Target, the core-binding domain of tyrosine recombinase XerD from Rhizobium meliloti: DMSAAYVEAFLEMMSAERGAAANTLQSYERDLEDARSFLRSRGTGLTDASADDLRSYLSHLAGQGFKASSQARRLSALRQFYKFLY

Starting design, a minibinder of 73 residues: PLTRREFLADIFAVLLVHLLEALEQALREAAGDKENEDYRWAKREYEAARRDLARTVSTPDGRRRIEAFLAAQ

A model of the two together, with the target as the first chain:
């Protein structure tokens, strides 16, 4: 699916235009791949998921027991990715 | 039919609300430790997300999407 190509383009944008550090880019990549993998198990992807599919992913994240800061970082990565696509 | 733009606007509103909730909790968990890197990051991101919320609800469409999401909870 095309989601992987869009993630790569987003990471290139973050590196080139925003000067994101390597560790930050690695975290974004991990977070976006986690979301992509979950959505693939639902028969969809990051770029063609419905709002309901995303809500399911967010409920899944809430059930993982992450620290609030970790949850926020994952949500921030997703928001920036979709903003890039918008 | 639902356009790509409308789909992304829905996704963006949902993520914004959840992000704000998570950032508020992160700030509460780190309360009082302003030298904490998690706190400093969360504070910057919270202020940015609050500006995005204000911008979103400044239009009738953005307000509708935010209110619809909150009503569905």
């Amino acid at each position: 699916d095309m989601s992987a190509a869009y993630v790569e383009a987003f990471l290139e944008m973050m590196s080139a235009e925003r000067g994101a550090a390597a560790n930050t880019l690695q975290s974004y990549e991990r977070d976006l791949e986690d979301a992509r993998s979950f959505l693939r198990s639902r028969g969809t992807g990051l770029t063609d998921a419905s709002a309901d599919d995303l809500r399911s992913y967010l409920s899944h994240l809430a059930g993982q027991g992450f620290k609030a800061s970790s949850q926020a970082r994952r949500l921030s990565a997703l928001r920036q990715f979709y903003k890039f696509l918008y | 039919p639902l356009t790509r733009r409308e789909f992304l606007a829905d996704i963006f509103a949902v993520l914004l609300v959840h992000l704000l909730e998570a950032l508020e909790q992160a700030l509460r968990e780190a309360a009082g430790d302003k030298e904490n890197e998690d706190y400093r990051w969360a504070k910057r991101e919270y202020e940015a997300a609050r500006r995005d919320l204000a911008r979103t609800v400044s239009t009738p469409d953005g307000r509708r999407r935010i209110e619809a999401f909150l009503a569905a909870q």

The site is mostly helical. Binder helix 1 lies along it, from the target's Tyr82 and Tyr86, across a hydrophobic patch of Leu54, Leu58, Leu75 and Leu78, to the small residues Ala68, Ser69 and Ala72. Helix 2 faces the target's basic Lys67, Arg73, Arg79 and Lys83, and helix 3 meets target Arg55. All structures and binding outcomes here are predictions from modelled interfaces, not measurements. Each variant is built on the best design so far, called the baseline.

## Variant 1: L16P and L23I

With L16P and L23I, the binder's predicted hold on the target is far weaker. Binder position 16 only grazes target Arg79 before and after, while Ile23 loses most of the contact that Leu23 makes with target Ala72. Binder Phe12 and His18 also leave target Arg79 and Leu75, respectively. Proline probably disturbs helix 1, though this pair does not separate the edits.

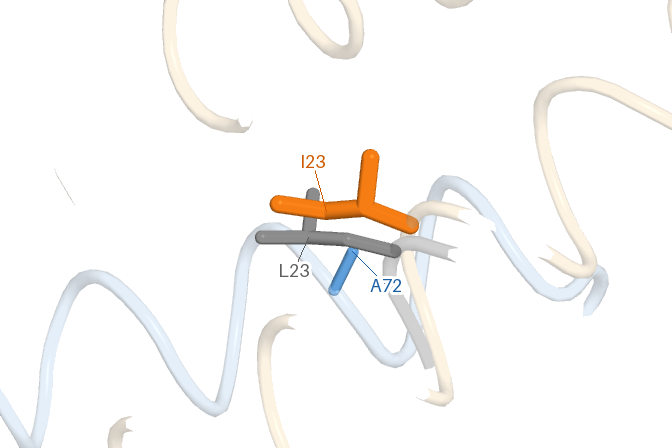
L23I beside target Ala72, with the old side chain gray, the new one orange and the target's residues blue. Each close-up shows one of several predicted models, with close polar atoms joined by dashes; the discussion ignores those that don't recur across predictions.

## Variant 2: D38Q

In silico, the D38Q variant's affinity is on par with the baseline. Binder Asp38 forms salt bridges with target Lys67 and Arg73; neutral Gln38 gives these up and hydrogen-bonds to Ser69. Either the new bond compensates or the bridges contribute little. The edit is not kept.

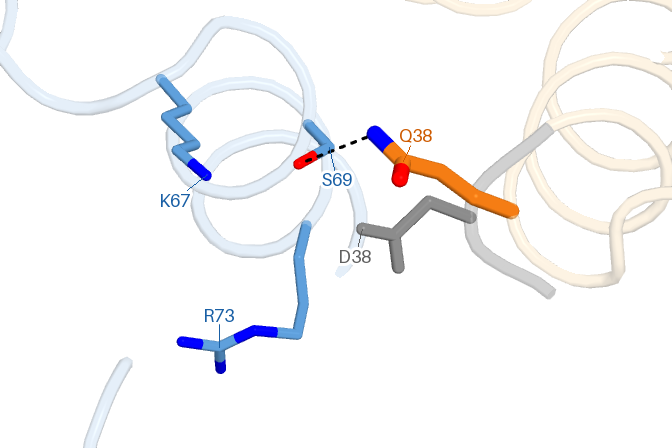
D38Q with target Lys67, Ser69 and Arg73.

## Variant 3: L8W and W41Y

The predicted effect of L8W and W41Y on binding is a reduction. Binder Trp8 touches target Tyr82 and Tyr86, as leucine does. On helix 2, Trp41 covers target Ala72, Arg73 and Ser76, but the smaller Tyr41 reaches only Arg73. That lost coverage is a plausible cause, although extra bulk at position 8 may also matter.

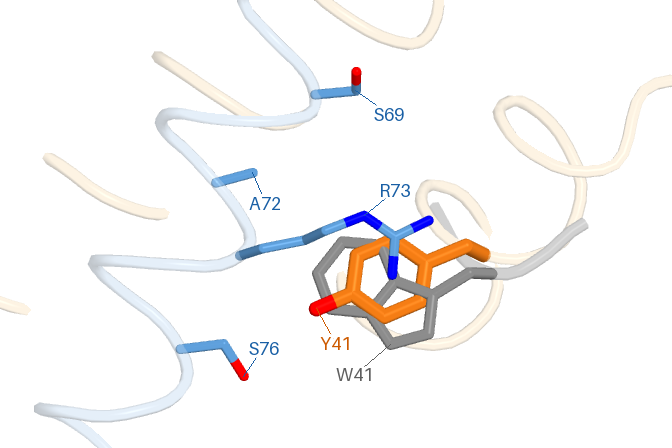
W41Y with target Ser69, Ala72, Arg73 and Ser76.

## Variant 4: I11L and L15M

As a result of I11L and L15M, modelled affinity falls. Binder Leu11 keeps isoleucine's partners, target Leu54 and Tyr82. Met15 adds target Leu54 and Leu75 but leaves Arg79, while binder His18 loses Leu75 and binder Leu8 loses target Tyr86. Both edits preserve hydrophobicity, which suggests that shape matters in this patch too.

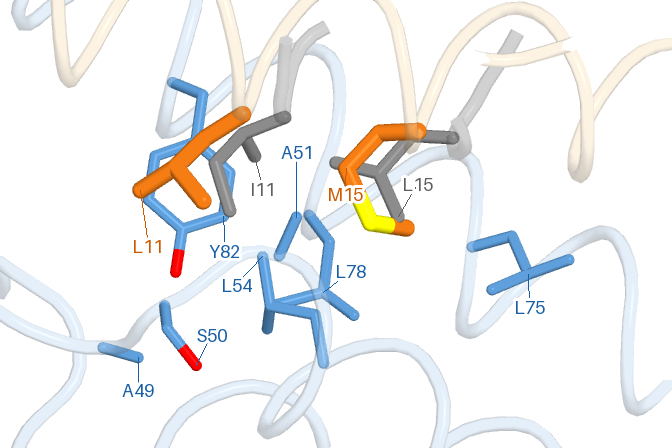
L15M and I11L among target residues including Leu54, Leu75, Leu78 and Tyr82.

## Variant 5: R5V

Introducing R5V is expected to leave binding intact. Binder Arg5 rests against target Tyr86, whereas the short Val5 finds no lasting partner. This contact near the start of helix 1 appears dispensable. The starting design remains the baseline.

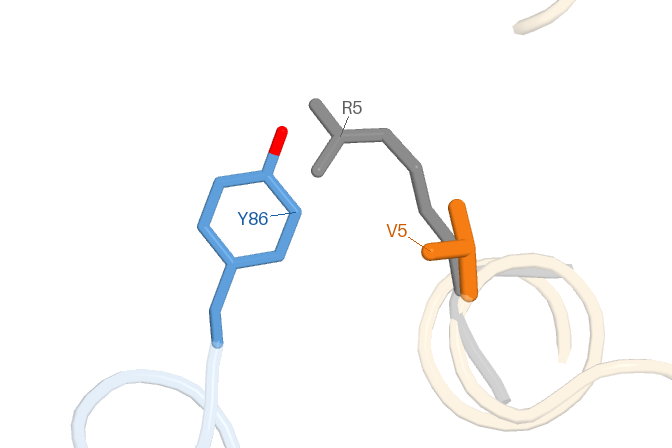
R5V beside target Tyr86.

## Variant 6: L19F and F69Y

In the L19F and F69Y variant, the binder's computed hold is stronger. Binder Phe19 sits against the same target residues as leucine: Ala72, Leu75, Ser76 and Arg79. On helix 3, Tyr69 retains target Arg55. Elsewhere, binder Arg4 gains a hydrogen bond to the backbone of target Leu85, and binder Phe12 trades target Arg79 for Tyr82 and Tyr86, while binder Leu8 loses Tyr82.

The ring at position 19 may better fill the space beside the small alanine and serine, but neither edit is tested alone. Both enter the baseline.

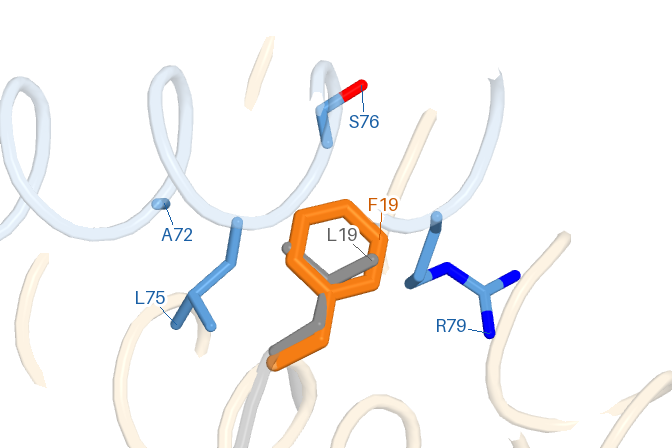
L19F with target Ala72, Leu75, Ser76 and Arg79.

## Variant 7: F12L

In silico, the F12L variant's affinity improves over the baseline. Binder Leu12 keeps phenylalanine's contacts with target Tyr82, Lys83 and Tyr86. One helical turn away, binder Leu8 recovers Tyr82 and adds target Leu85. The smaller side chain seems to give its neighbor room to settle. F12L is carried forward.

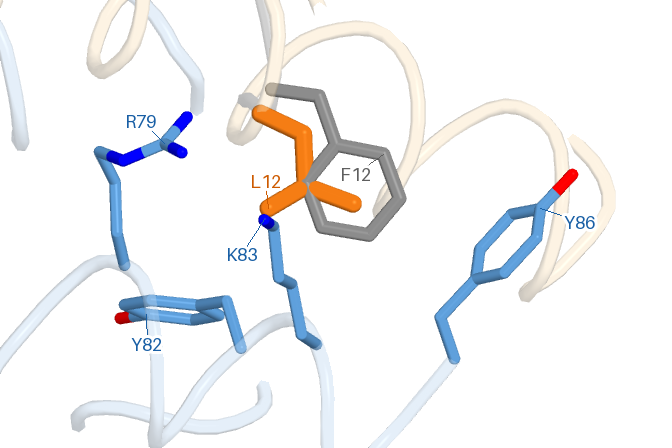
F12L with target Arg79, Tyr82, Lys83 and Tyr86.

## Variant 8: L15Y

The predicted effect of L15Y on binding, judged against the baseline, is a large reduction. Binder Leu15 nestles among target Leu54, Leu58, Leu78, Arg79 and Tyr82. Tyrosine gains Leu75 but loses the last two, and binder Leu8, His18 and Glu29 also lose contacts. The pocket probably cannot take a long ring with a polar hydroxyl without displacing the helix.

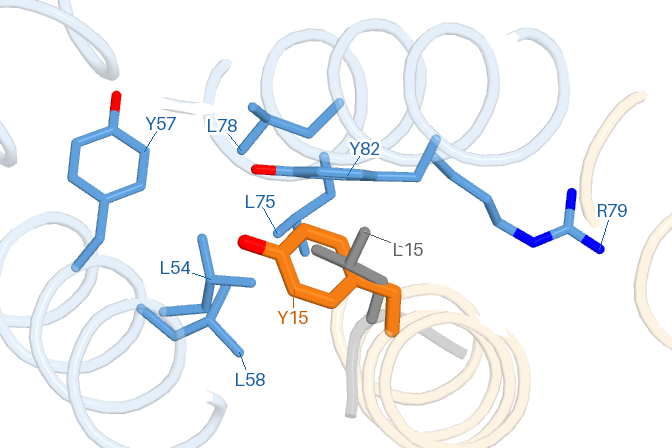
L15Y amid target residues including Leu54, Leu58, Leu75, Leu78, Arg79 and Tyr82.

## Variant 9: A9K and A72L

As a result of the binder edits A9K and A72L, computed affinity is neither gained nor lost. Both alanines only skim the target. Lys9 now leans on target Tyr86, and Leu72, on helix 3, lies against target Arg55 and hydrogen-bonds to it through its own backbone. These added contacts bring no evident benefit, and neither edit is kept.

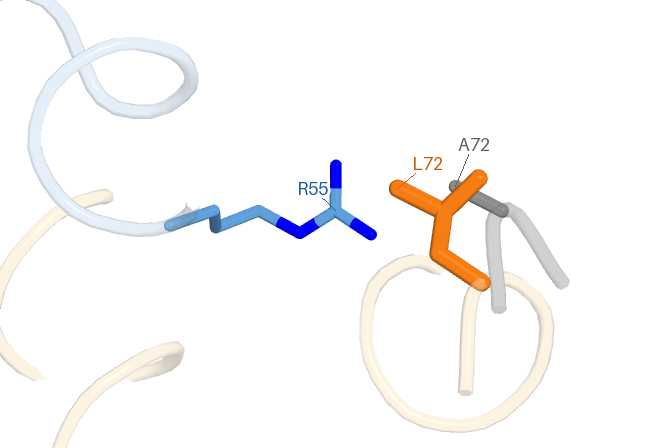
Binder edit A72L beside target Arg55.

## Variant 10: L16P

Introducing L16P alone is predicted to lower binding sharply. Leucine and proline both make only glancing contact with target Arg79, yet binder Leu15, His18 and Glu29 lose their packing with target Leu54, Leu75 and Ala68, respectively. Proline lacks the amide hydrogen that a helix needs, so distortion of helix 1 is the likely cause. This edit could also account for the drop in variant 1.

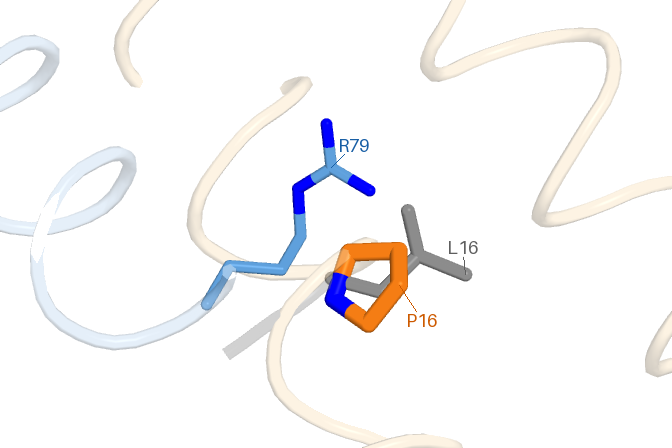
L16P beside target Arg79.

## Variant 11: F7R and Y69V

In the F7R and Y69V variant, the binder's modelled hold is stronger. Binder Phe7 lies on the target loop at Thr47, Asp48 and Ala49. Arg7 hydrogen-bonds to the backbone of Thr47 and Ala49 and touches Asp48 and Ser50, and binder Ile11 also gains Ser50. Val69 largely gives up tyrosine's contact with target Arg55.

Loops often expose backbone carbonyls that suit arginine's donors, which may explain the gain, though the valine's share is unknown. Both edits join the baseline.

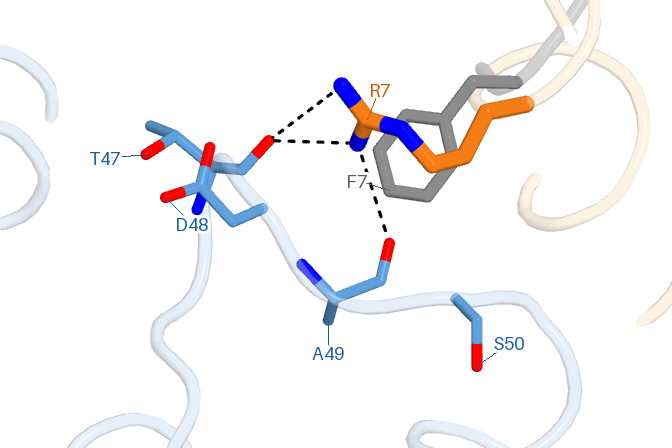
F7R with target Thr47, Asp48, Ala49 and Ser50.

## Variant 12: Q25W

In silico, the Q25W variant's affinity roughly matches the baseline. Binder Gln25 rests on target Ala68, which the much larger tryptophan hardly reaches. There seems to be no pocket here for a ring to fill, and glutamine stays.

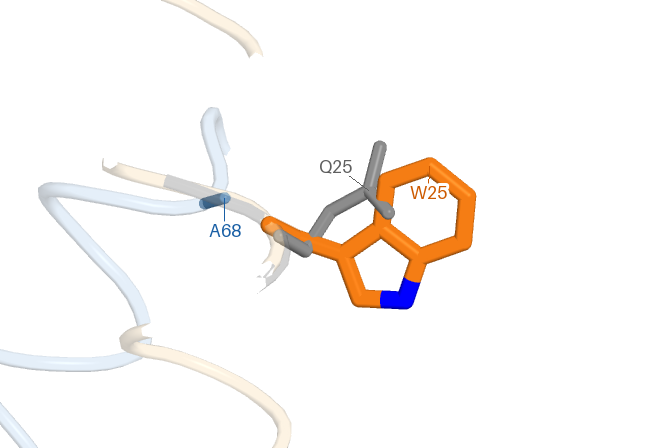
Q25W beside target Ala68.

## Variant 13: H18W

The computed effect of H18W on binding is neutral. Binder His18 contacts target Leu58 and Leu75; tryptophan keeps both and extends to Ser59. The position evidently has room for a larger ring without rewarding it, so the baseline stands.

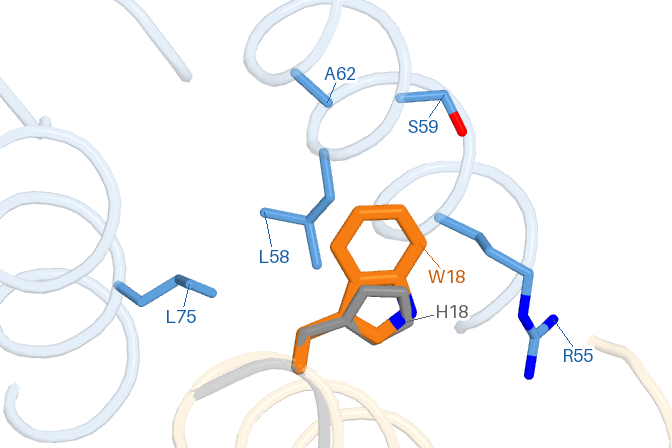
H18W with target Arg55, Leu58, Ser59, Ala62 and Leu75.

## Variant 14: H18Y and R51A

As a result of H18Y and R51A, predicted affinity neither rises nor falls appreciably. Binder Tyr18 holds histidine's contacts with target Leu58 and Leu75 and adds Arg55. Binder position 51, on helix 2, has no persistent target contact as arginine or alanine. Position 18 again appears to accept a different ring. Neither edit is retained.

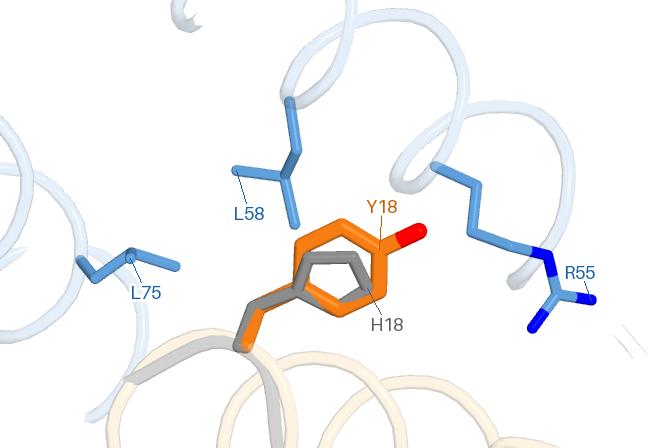
H18Y with target Arg55, Leu58 and Leu75.

## Variant 15: L8F and A22L

Introducing L8F and A22L is expected to leave binding about the same. Binder Phe8 adds target Thr47 to Tyr82, Leu85 and Tyr86. Binder Leu22 spreads beyond target Ala72 to Ala68, Gln71 and Leu75. Meanwhile, binder His18 loses Leu75, Trp41 loses target Ser76, and Arg4 shifts its hydrogen bond from target Leu85 to Tyr6. Gains and losses may cancel, and the baseline is unchanged.

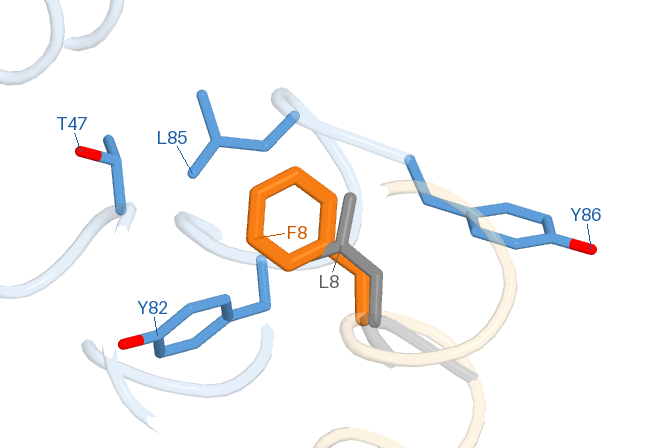
L8F with target Thr47, Tyr82, Leu85 and Tyr86.

## Variant 16: R4M

In the R4M variant, the binder's predicted hold is essentially unchanged. Binder Arg4 hydrogen-bonds to the backbone of target Leu85. Methionine's side chain cannot do so and merely brushes target Thr47. This bond at the end of the interface appears to count for little, and the edit is set aside.

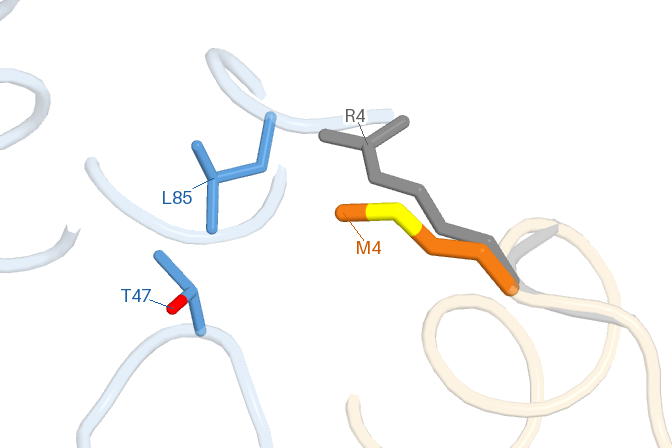
R4M with target Thr47 and Leu85.

## Variant 17: L12P and A26T

In silico, affinity with L12P and A26T declines relative to the baseline. Binder Pro12 keeps target Tyr86 but loses Tyr82 and Lys83, and nearby binder Arg5 and Arg7 shed contacts too. Thr26 retains alanine's packing against target Ala68 and Ser69 and adds hydrogen bonds to their backbone. Proline in helix 1 probably outweighs any benefit from those bonds, though the edits are not separated. Both are dropped.

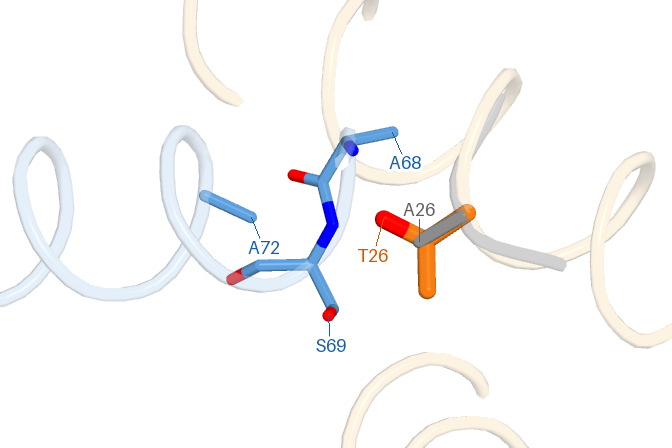
A26T with target Ala68, Ser69 and Ala72.

## Variant 18: E29F

The modelled effect of E29F on binding is neutral. Binder Glu29 touches target Ala68 and hydrogen-bonds to its backbone. Phe29 makes no stable contact, and binder Gln25 also leaves Ala68. This end of helix 1 seems to contribute little, and glutamate stays.

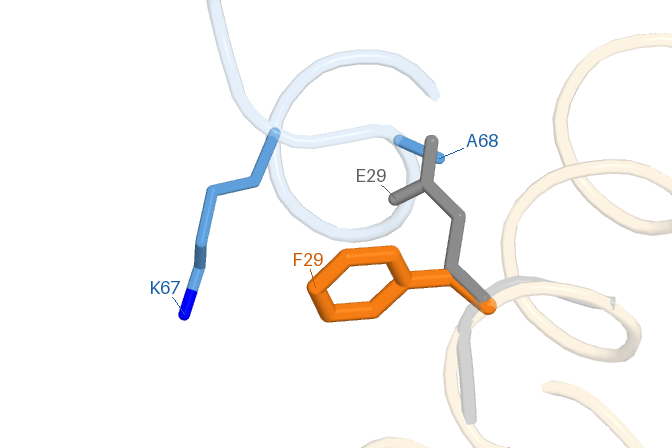
E29F with target Lys67 and Ala68.

## The resulting design

The overall best is variant 11, which differs from the start by F7R, F12L, L19F and F69V. It is predicted to bind far better than the starting design, and its interface is modelled with confidence.

Final sequence: PLTRRERLADILAVLLVHFLEALEQALREAAGDKENEDYRWAKREYEAARRDLARTVSTPDGRRRIEAVLAAQ

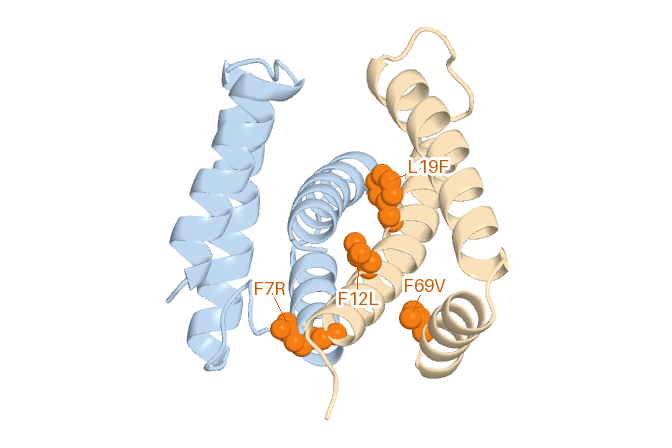
The whole final complex, with the target pale blue, the binder pale orange and the side chains that differ from the start as orange spheres.

## What this target wants

The predictions favor an unbroken helix 1 with a closely fitted hydrophobic face. Binder Leu8 and Leu12 cover target Tyr82 and Tyr86, with leucine preferred to phenylalanine at position 12. Binder Ile11 and Leu15 reach target Leu54 and Leu78, respectively, and Phe19 spans target Ala72, Leu75, Ser76 and Arg79. At binder position 7, arginine supplies hydrogen bonds to the backbone of the target's loop. On helix 2, the broad ring of Trp41 looks worth keeping. Support for Arg7, Ile11, Phe19 and Trp41 comes only from paired edits, so it is less certain.

Binder position 18 accepts histidine, tyrosine or tryptophan, and positions 4, 5, 25, 29 and 38 tolerate the replacements tried, even when hydrogen bonds or salt bridges disappear. Extra contacts at the margins do not in themselves improve predicted binding. Above all, the predictions favor keeping proline out of the body of helix 1, even where the side chain scarcely meets the target, and keeping leucine at position 15 in preference to a bulky, polar-tipped ring.